The target is a bacterial methylated-DNA--[protein]-cysteine S-methyltransferase.

Target sequence: MILKGTKFQLKVWKYLKSIPKGELRTYSQVAIAIKKPKAVRAVANAIGKNPYAPKIPCHRVIRSDGSLGGYSGKGGINTKRKLLKLEGILL

Starting nanobody, numbered sequentially: QLQLVESGGGLVQAGGSMRLSCAASGSISGYRIGWHRQAPGKQRELVAAIGYGSTNYDDSVKGRFTISRDNTKNTVYLQMNSLKVEDTAVYYCARLNIDTLKVTFYWGQGTQVTVSS

Predicted starting complex, target first:
């Protein structure tokens, strides 16, 4: 699968692909993982623009307070909740 | 190390009620805490969660189960009403833990709930 996006988006999406099924990250943890700890808003924007959901698992990223946040894929937050439920995660 | 201890399980007839307790050895204030269950031959699944300003329930238990917390006692409760045979499972308490690198769960040892017809 060839990913198309900006250099920053590809960096974010490549990291998201590495998040195992059944695991979660926060937006801040993603920013830290790509060595851009101050870029949390830009990370959130890149995650929100993921056109490859759920293959690139943006549903595994949540807010630092444990709430779901948003989901850019079809069906919105309800789909995110369902995807996480299939992975054994309910928030 | 945080410890979570579930209690209140046992045998109950269908249509009955039961309250589970999850006592934590440390603070639960500010944390998201959930009740999960694992029926024989099935994968563990969330039943209910309570966190920062919100609750969430699996569709199969909505209207029958209520999650609540007492932060002064570091305890989370699951009130289970109108119990069905399919609610039979080991029930686990879990606390969401967020550190710098990852999100993990602390799990209790579980309490058996058996619903007889």
């Amino acid at each position: 699968m060839i990913l198309k996006g900006t250099k920053f988006q590809l960096k974010v999406w490549k990291y998201l692909k590495s998040i195992p099924k059944g695991e979660l990250r926060t937006y801040s943890q993603v920013a830290i993982a790509i060595k851009k700890p101050k870029a949390v808003r830009a990370v959130a924007n890149a995650i929100g623009k993921n056109p490859y959901a759920p293959k690139i698992p943006c549903h595994r990223v949540i807010r630092s307070d444990g709430s779901l946040g948003g989901y850019s894929g079809k069906g919105g937050i309800n789909t995110k909740r369902k995807l996480l439920k299939l992975e054994g995660i309910l928030l | 190390q945080l410890q979570l201890v579930e209690s209140g399980g046992g045998l109950v007839q269908a249509g009955g009620s039961m309250r589970l307790s999850c006592a934590a050895s440390g603070s639960i204030s500010g944390y998201r805490i959930g009740w999960h269950r694992q029926a024989p031959g099935k994968q563990r699944e969330l039943v209910a969660a309570i966190g920062y300003g919100s609750t969430n329930y699996d569709d199969s238990v909505k209207g029958r189960f209520t999650i609540s917390r007492d932060n002064t006692k570091n305890t989370v409760y699951l009130q289970m009403n109108s119990l069905k045979v399919e609610d039979t499972a080991v029930y686990y308490c879990a606390r969401l833990n967020i550190d710098t690198l990852k999100v993990t769960f602390y799990w209790g040892q579980g309490t058996q709930v058996t619903v007889s017809s």

All structures and outcomes below were predicted by computation, and none was measured.

## Variant 1

In the binder, arginine 32 was changed to lysine in CDR1, and leucine 101 to asparagine in CDR3. The starting design had no reliable pose, so their contacts were unknown. The variant ranked about the same. It could not be placed reliably either, and the start remained the incumbent.

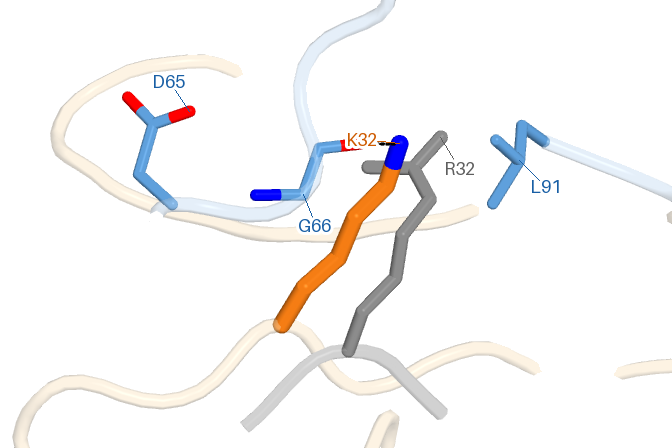
Arginine 32 to lysine, with the old side chain gray, the new one orange, and target Asp65, Gly66 and Leu91 blue. In every panel, a dashed line is a polar contact in that particular model; the text goes by what most predictions agree on, which may be fewer bonds.

## Variant 2

A single CDR2 replacement, glycine 51 to leucine, altered another residue with unknown contacts. The result was a better predicted binder and became the incumbent. A defined pose emerged, with Leu51 against target Asp65 and Ser67. Leucine probably supplied packing surface that glycine lacked, and may also have stiffened the loop.

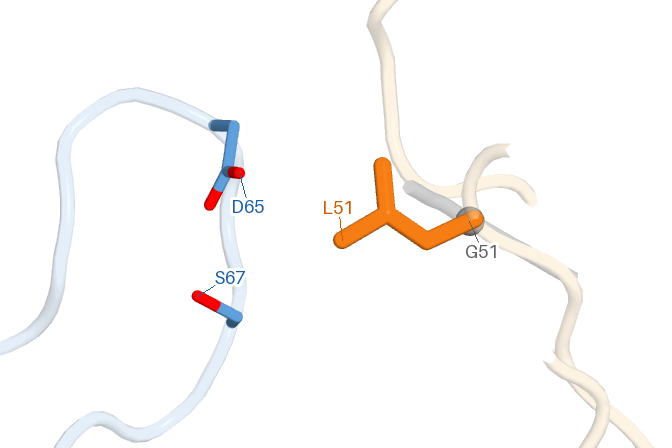
Glycine 51 to leucine beside target Asp65 and Ser67, with the old binder superimposed on the new pose.

## Variant 3

Leucine 51, which lay against target Asp65 and Ser67, went to valine. Leucine 101, whose backbone hydrogen-bonded to target Arg25, went to isoleucine. The ranking was essentially unchanged, and the incumbent stayed. Val51 reached only Asp65, while Ile101 kept the backbone bond, which requires no particular side chain.

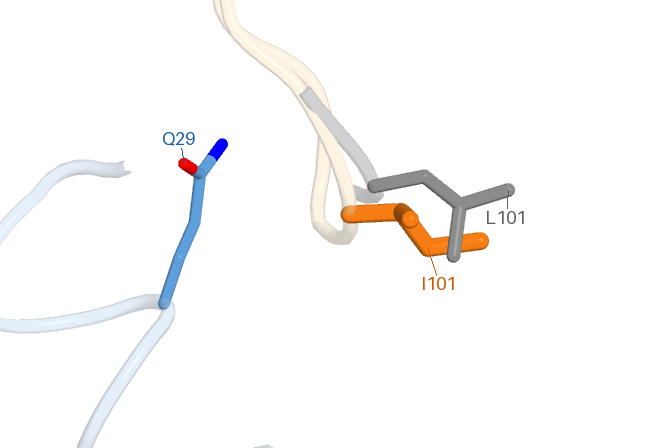
Leucine 101 to isoleucine, with target Gln29.

## Variant 4

In CDR3, lysine 102 was changed to tyrosine and phenylalanine 105 to isoleucine. The lysine had grazed target Leu24, Arg25 and Gln29, and the phenylalanine had rested on target Leu91. This variant ranked worse and was set aside. Its pose was uncertain, so contacts could not explain the decline.

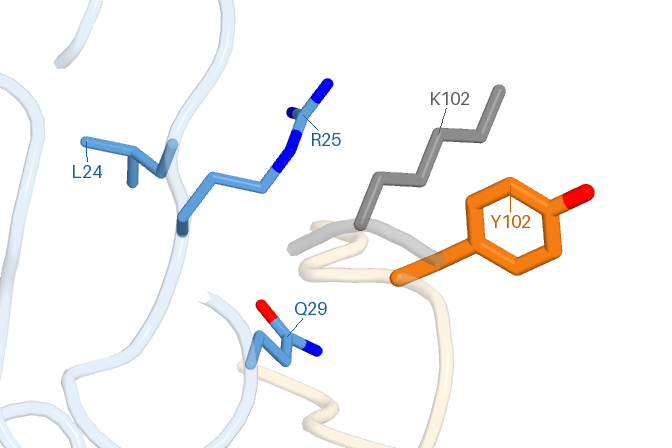
Lysine 102 to tyrosine, with target Leu24, Arg25 and Gln29.

## Variant 5

Also in CDR3, leucine 96 went to isoleucine and leucine 101 to histidine. The former had touched target Gly66, and the latter's backbone had bonded to target Arg25. A far better predicted binder resulted, and both replacements were carried forward.

Those contacts persisted, and new packing appeared elsewhere: binder Tyr31, Lys102 and Phe105 met target Asp65, Arg25 and Leu24, respectively. The loop may have settled into a better-fitting shape, though neither replacement could be credited alone.

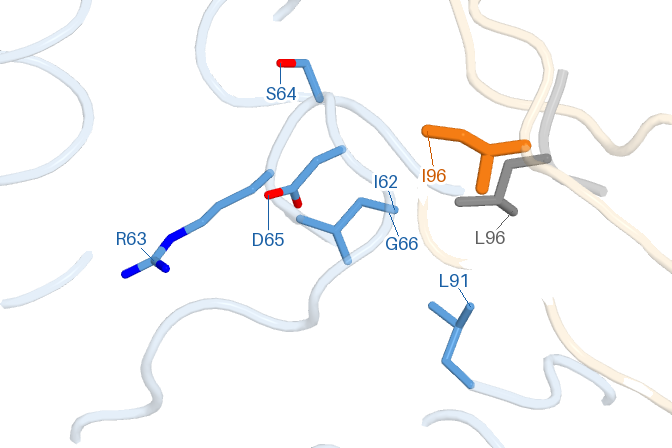
Leucine 96 to isoleucine, with target Ile62 through Gly66 and Leu91.

## Variant 6

Arginine 32 was changed to isoleucine, and valine 103, in CDR3, to phenylalanine. Arg32 had made a backbone-to-backbone hydrogen bond with target Asp65 and touched Gly66 and Leu91. Val103 had bonded likewise with target Leu24 and lain against Leu24 and Arg25.

The variant ranked far worse than the incumbent, and no dependable pose remained. Either the loss of arginine's reach or the bulk of phenylalanine may have disturbed the close approach that backbone pairing needs.

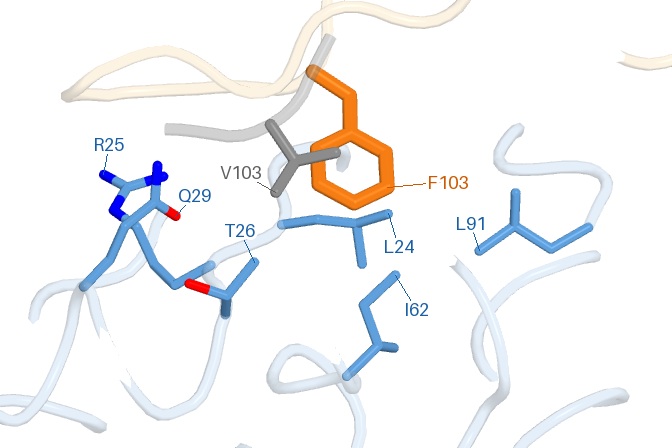
Valine 103 to phenylalanine, with target residues including Leu24, Arg25 and Thr26.

## Variant 7

Leucine 51, then touching target Asp65, went to valine, as did histidine 101, whose backbone bonded to target Arg25. This was a poorer predicted binder and was not kept. Both contacts survived, but binder Tyr31 lost its packing against target Asp65. Since Val51 had been tolerated in variant 3, suspicion fell on the loss of histidine, although the backgrounds differed.

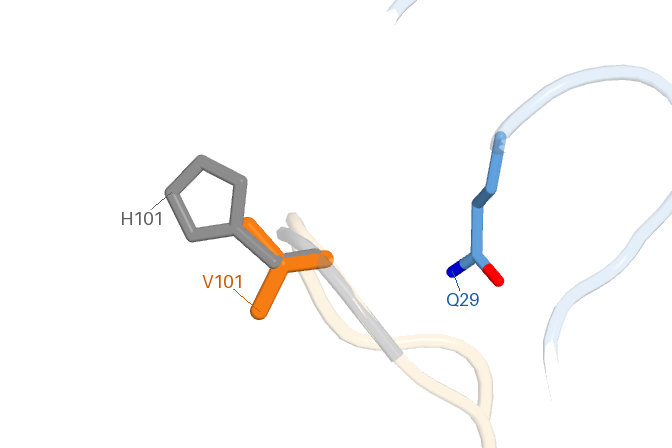
Histidine 101 to valine, with target Gln29.

## Variant 8

Isoleucine 98 and phenylalanine 105, both in CDR3, were each changed to tyrosine. Ile98 had contacted target Thr26 and Ser64, and Phe105 target Leu24, Ile89 and Leu91. The pair ranked far worse and was dropped. The binder could no longer be placed with confidence, perhaps because a ring crowded position 98 or a hydroxyl suited the nonpolar surroundings of position 105 poorly.

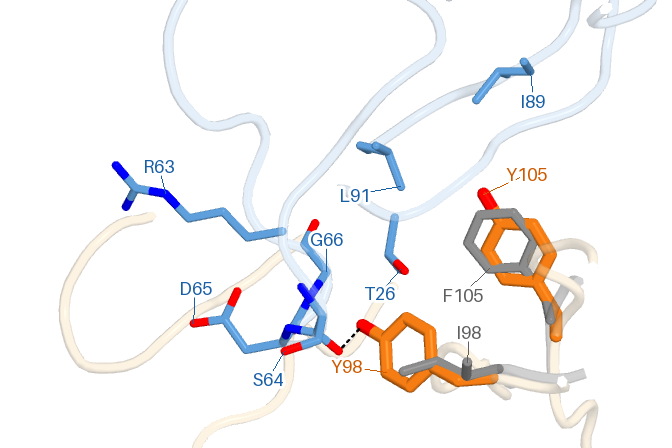
Isoleucine 98 and phenylalanine 105 to tyrosine, with target residues including Thr26, Ser64, Ile89 and Leu91.

## Variant 9

Glycine 30 went to aspartate in CDR1, and asparagine 56 to glutamine in CDR2. They had only brushed target Asp65 and Arg81, respectively. The variant ranked better and became the incumbent. Asp30 remained peripheral, whereas Gln56 hydrogen-bonded to the backbone of target Leu91. Glutamine's extra methylene plausibly gave its amide the necessary reach, though Asp30 may also have contributed.

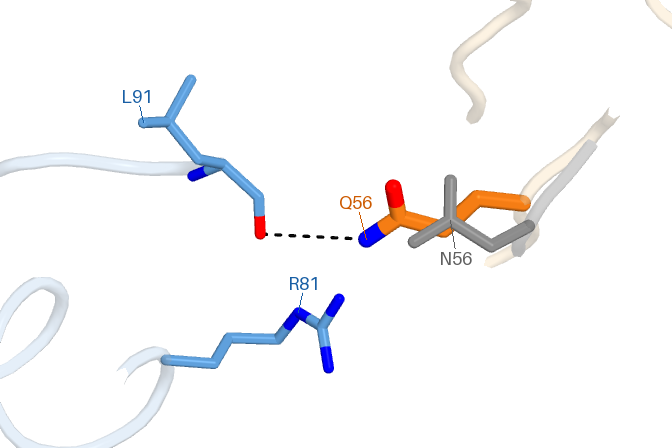
Asparagine 56 to glutamine, with target Arg81 and Leu91.

## Variant 10

Valine 103, which paired backbones with target Leu24 and touched both Leu24 and Arg25, was changed to threonine. Predicted binding was about the same, so valine was retained. Thr103 kept the Leu24 interactions but exchanged packing against Arg25 for a hydrogen bond to target Gln29. Its similar branched shape apparently preserved the fit, with gain and loss roughly cancelling.

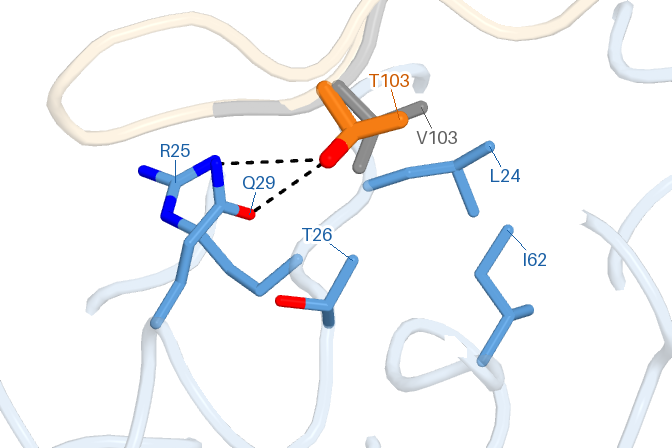
Valine 103 to threonine, with target residues including Leu24, Arg25 and Gln29.

## Variant 11

Arginine 32 went to methionine and histidine 101 to asparagine. Their backbones had bonded to target Asp65 and Arg25, respectively, and the arginine had also touched target Gly66 and Leu91. A far poorer predicted binder resulted, leaving the incumbent in place. As in variant 6, removing Arg32 coincided with losing the pose, which suggested that a nonpolar chain could not stand in for it. Neither variant isolated that replacement.

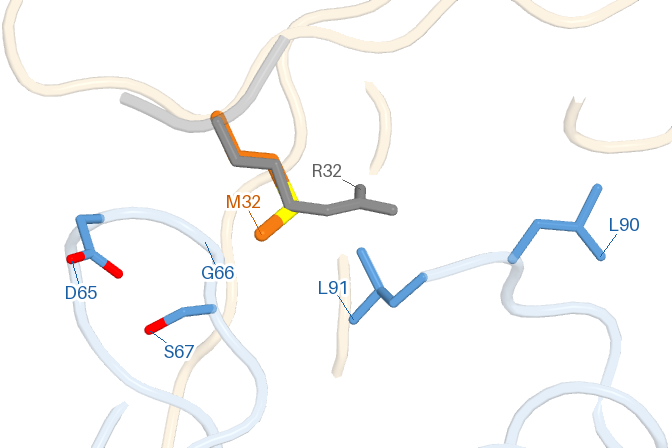
Arginine 32 to methionine, overlaid on the earlier pose, with target residues including Asp65, Gly66 and Leu91.

## Variant 12

Valine 103 was changed to lysine and phenylalanine 105 to isoleucine. Between them they had covered target Leu24, Arg25 and Leu91, with the valine also pairing backbones with Leu24. Against the incumbent, the variant ranked far worse. It had no convincing pose. A long, charged chain and the loss of a broad ring could each have spoiled packing on the target's leucines.

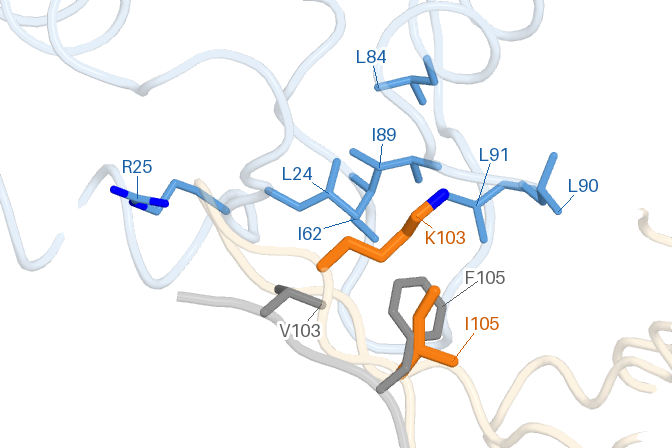
Valine 103 to lysine and phenylalanine 105 to isoleucine, overlaid on the earlier pose, with target residues including Leu24, Arg25 and Leu91.

## Variant 13

Tyrosine 52, a CDR2 residue that skimmed target Asp65, went to valine. Aspartate 99, a CDR3 residue whose backbone bonded to target Gln29, went to phenylalanine. The combination was a far poorer predicted binder and was discarded.

Val52 made no consistent contact, and Phe99 kept the backbone bond. Elsewhere, binder Tyr31 and Leu51 lost their packing with target Asp65, as did binder Ile96 with target Gly66. One or both original residues may therefore have supported the shape of the loops.

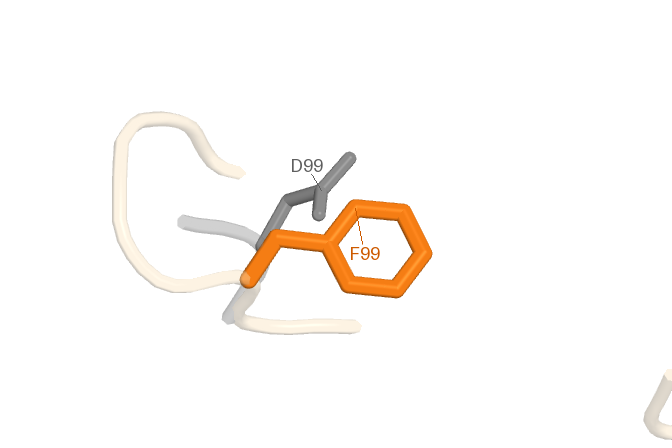
Aspartate 99 to phenylalanine, with no target residue near enough to draw.

## Variant 14

Leucine 51 was changed to valine and isoleucine 96 to leucine. The first had rested against target Asp65 and Ser67, the second against target Ser64 and Gly66. This variant ranked far worse, and the incumbent stood.

Val51 now only grazed target Asp65, and Leu96 target Gly66. Binder Tyr31 lost its packing and Arg32 its backbone bond with Asp65, while binder Phe105 came off target Leu24. Shortening one side chain and moving the other's branch point seemed to loosen the wider interface.

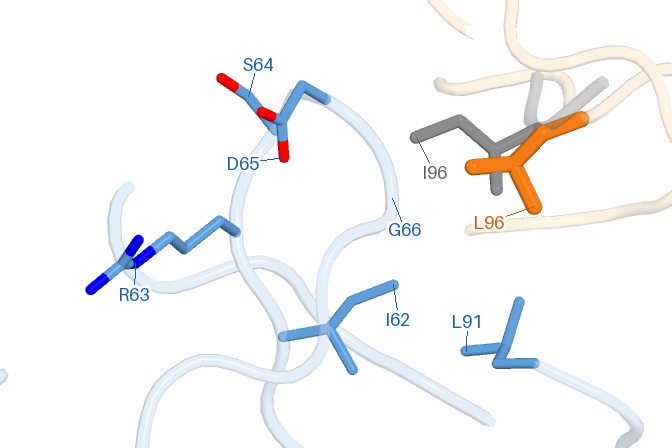
Isoleucine 96 to leucine, with target Ile62 through Gly66 and Leu91.

## Variant 15

Tyrosine 52, in marginal contact with target Asp65, went to phenylalanine. Phenylalanine 105, seated on target Leu24 and Leu91, went to threonine. The outcome was a far poorer predicted binder, and neither replacement was kept. No reliable pose was found. Small, polar threonine probably covered the leucines badly, although the missing hydroxyl at position 52 could also have mattered.

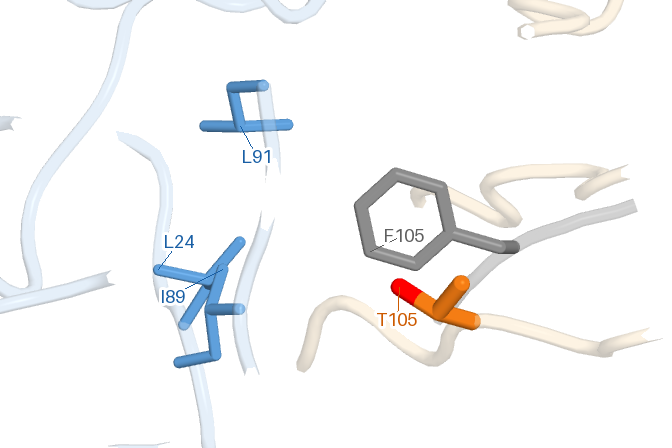
Phenylalanine 105 to threonine, with target Leu24, Ile89 and Leu91.

## Variant 16

Isoleucine 96 was changed to leucine and isoleucine 98 to valine. Both had touched target Ser64, with the former also on Gly66 and the latter on Thr26. The variant ranked worse and was not adopted. Val98 kept the same partners, but Leu96 met target Ile62 instead of Ser64, and binder Tyr31 lost its packing with target Asp65. Together with variants 5 and 14, this suggested that branching near the backbone at position 96 helped seat the binder.

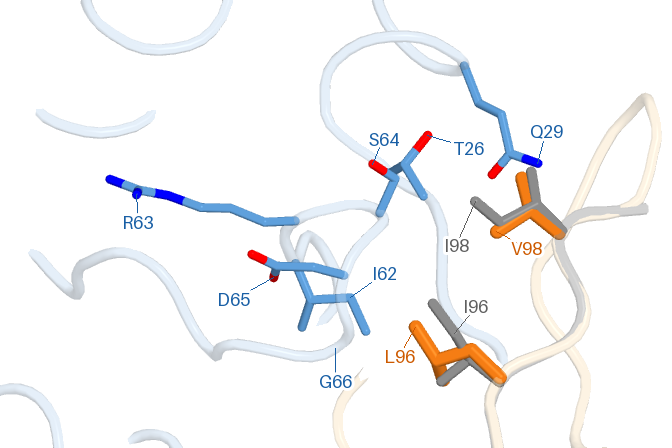
Isoleucine 96 to leucine and isoleucine 98 to valine, with target residues including Thr26, Ile62, Ser64 and Gly66.

## Variant 17

Isoleucine 33, a CDR1 residue without a persistent target contact, went to methionine. Leucine 51, lying against target Asp65 and Ser67, went to tyrosine. The pair ranked far worse than the incumbent, and the pose became uncertain. Tyrosine may have been too large for the site, or methionine may have disturbed the binder's own packing.

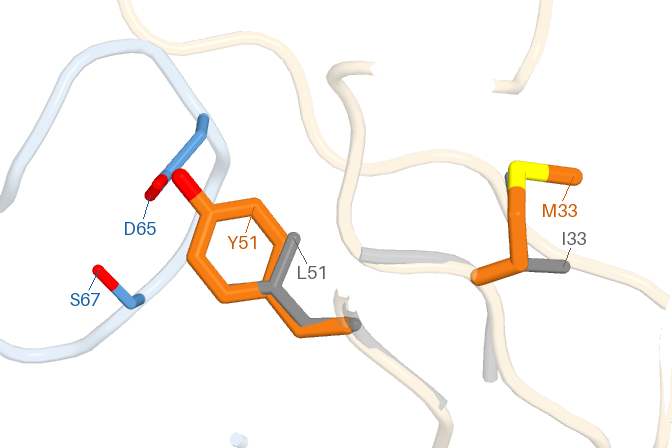
Leucine 51 to tyrosine and isoleucine 33 to methionine, overlaid on the earlier pose, with target Asp65 and Ser67.

## The final design

Variant 9 was the best overall and ranked far better than the start, from which it differed by Asp30, Leu51, Gln56, Ile96 and His101.

Final sequence: QLQLVESGGGLVQAGGSMRLSCAASGSISDYRIGWHRQAPGKQRELVAAILYGSTQYDDSVKGRFTISRDNTKNTVYLQMNSLKVEDTAVYYCARINIDTHKVTFYWGQGTQVTVSS

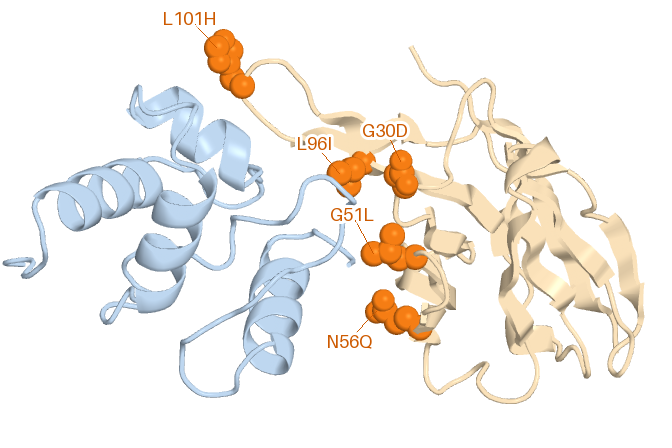
The final complex, with the target pale blue, the binder pale orange, and side chains that differ from the start as orange spheres.

The predictions favored a binder that paired backbones with the target's loops, through Arg32 to target Asp65 and Val103 to target Leu24, and packed closely around those bonds. Binder Tyr31, Leu51, Ile96 and Ile98 covered the target's Ser64 to Ser67 stretch. Binder Phe105, Gln56 and framework His36 engaged the target's terminal Leu90 and Leu91, while the backbones of binder Asp99, His101 and Lys102 bonded to target Arg25 or Gln29.

Single replacements supported leucine over glycine at position 51 and showed that either valine or threonine suited 103. Paired replacements, with less certainty, favored isoleucine at 96 and 98, a nonpolar ring at 105, the longer amide at 56, and retention of Arg32, Tyr52, Asp99 and His101. The same paired predictions argued against large rings at 51, 98, 99, 102 or 103, a charged chain at 103, and smaller or more polar residues at 105.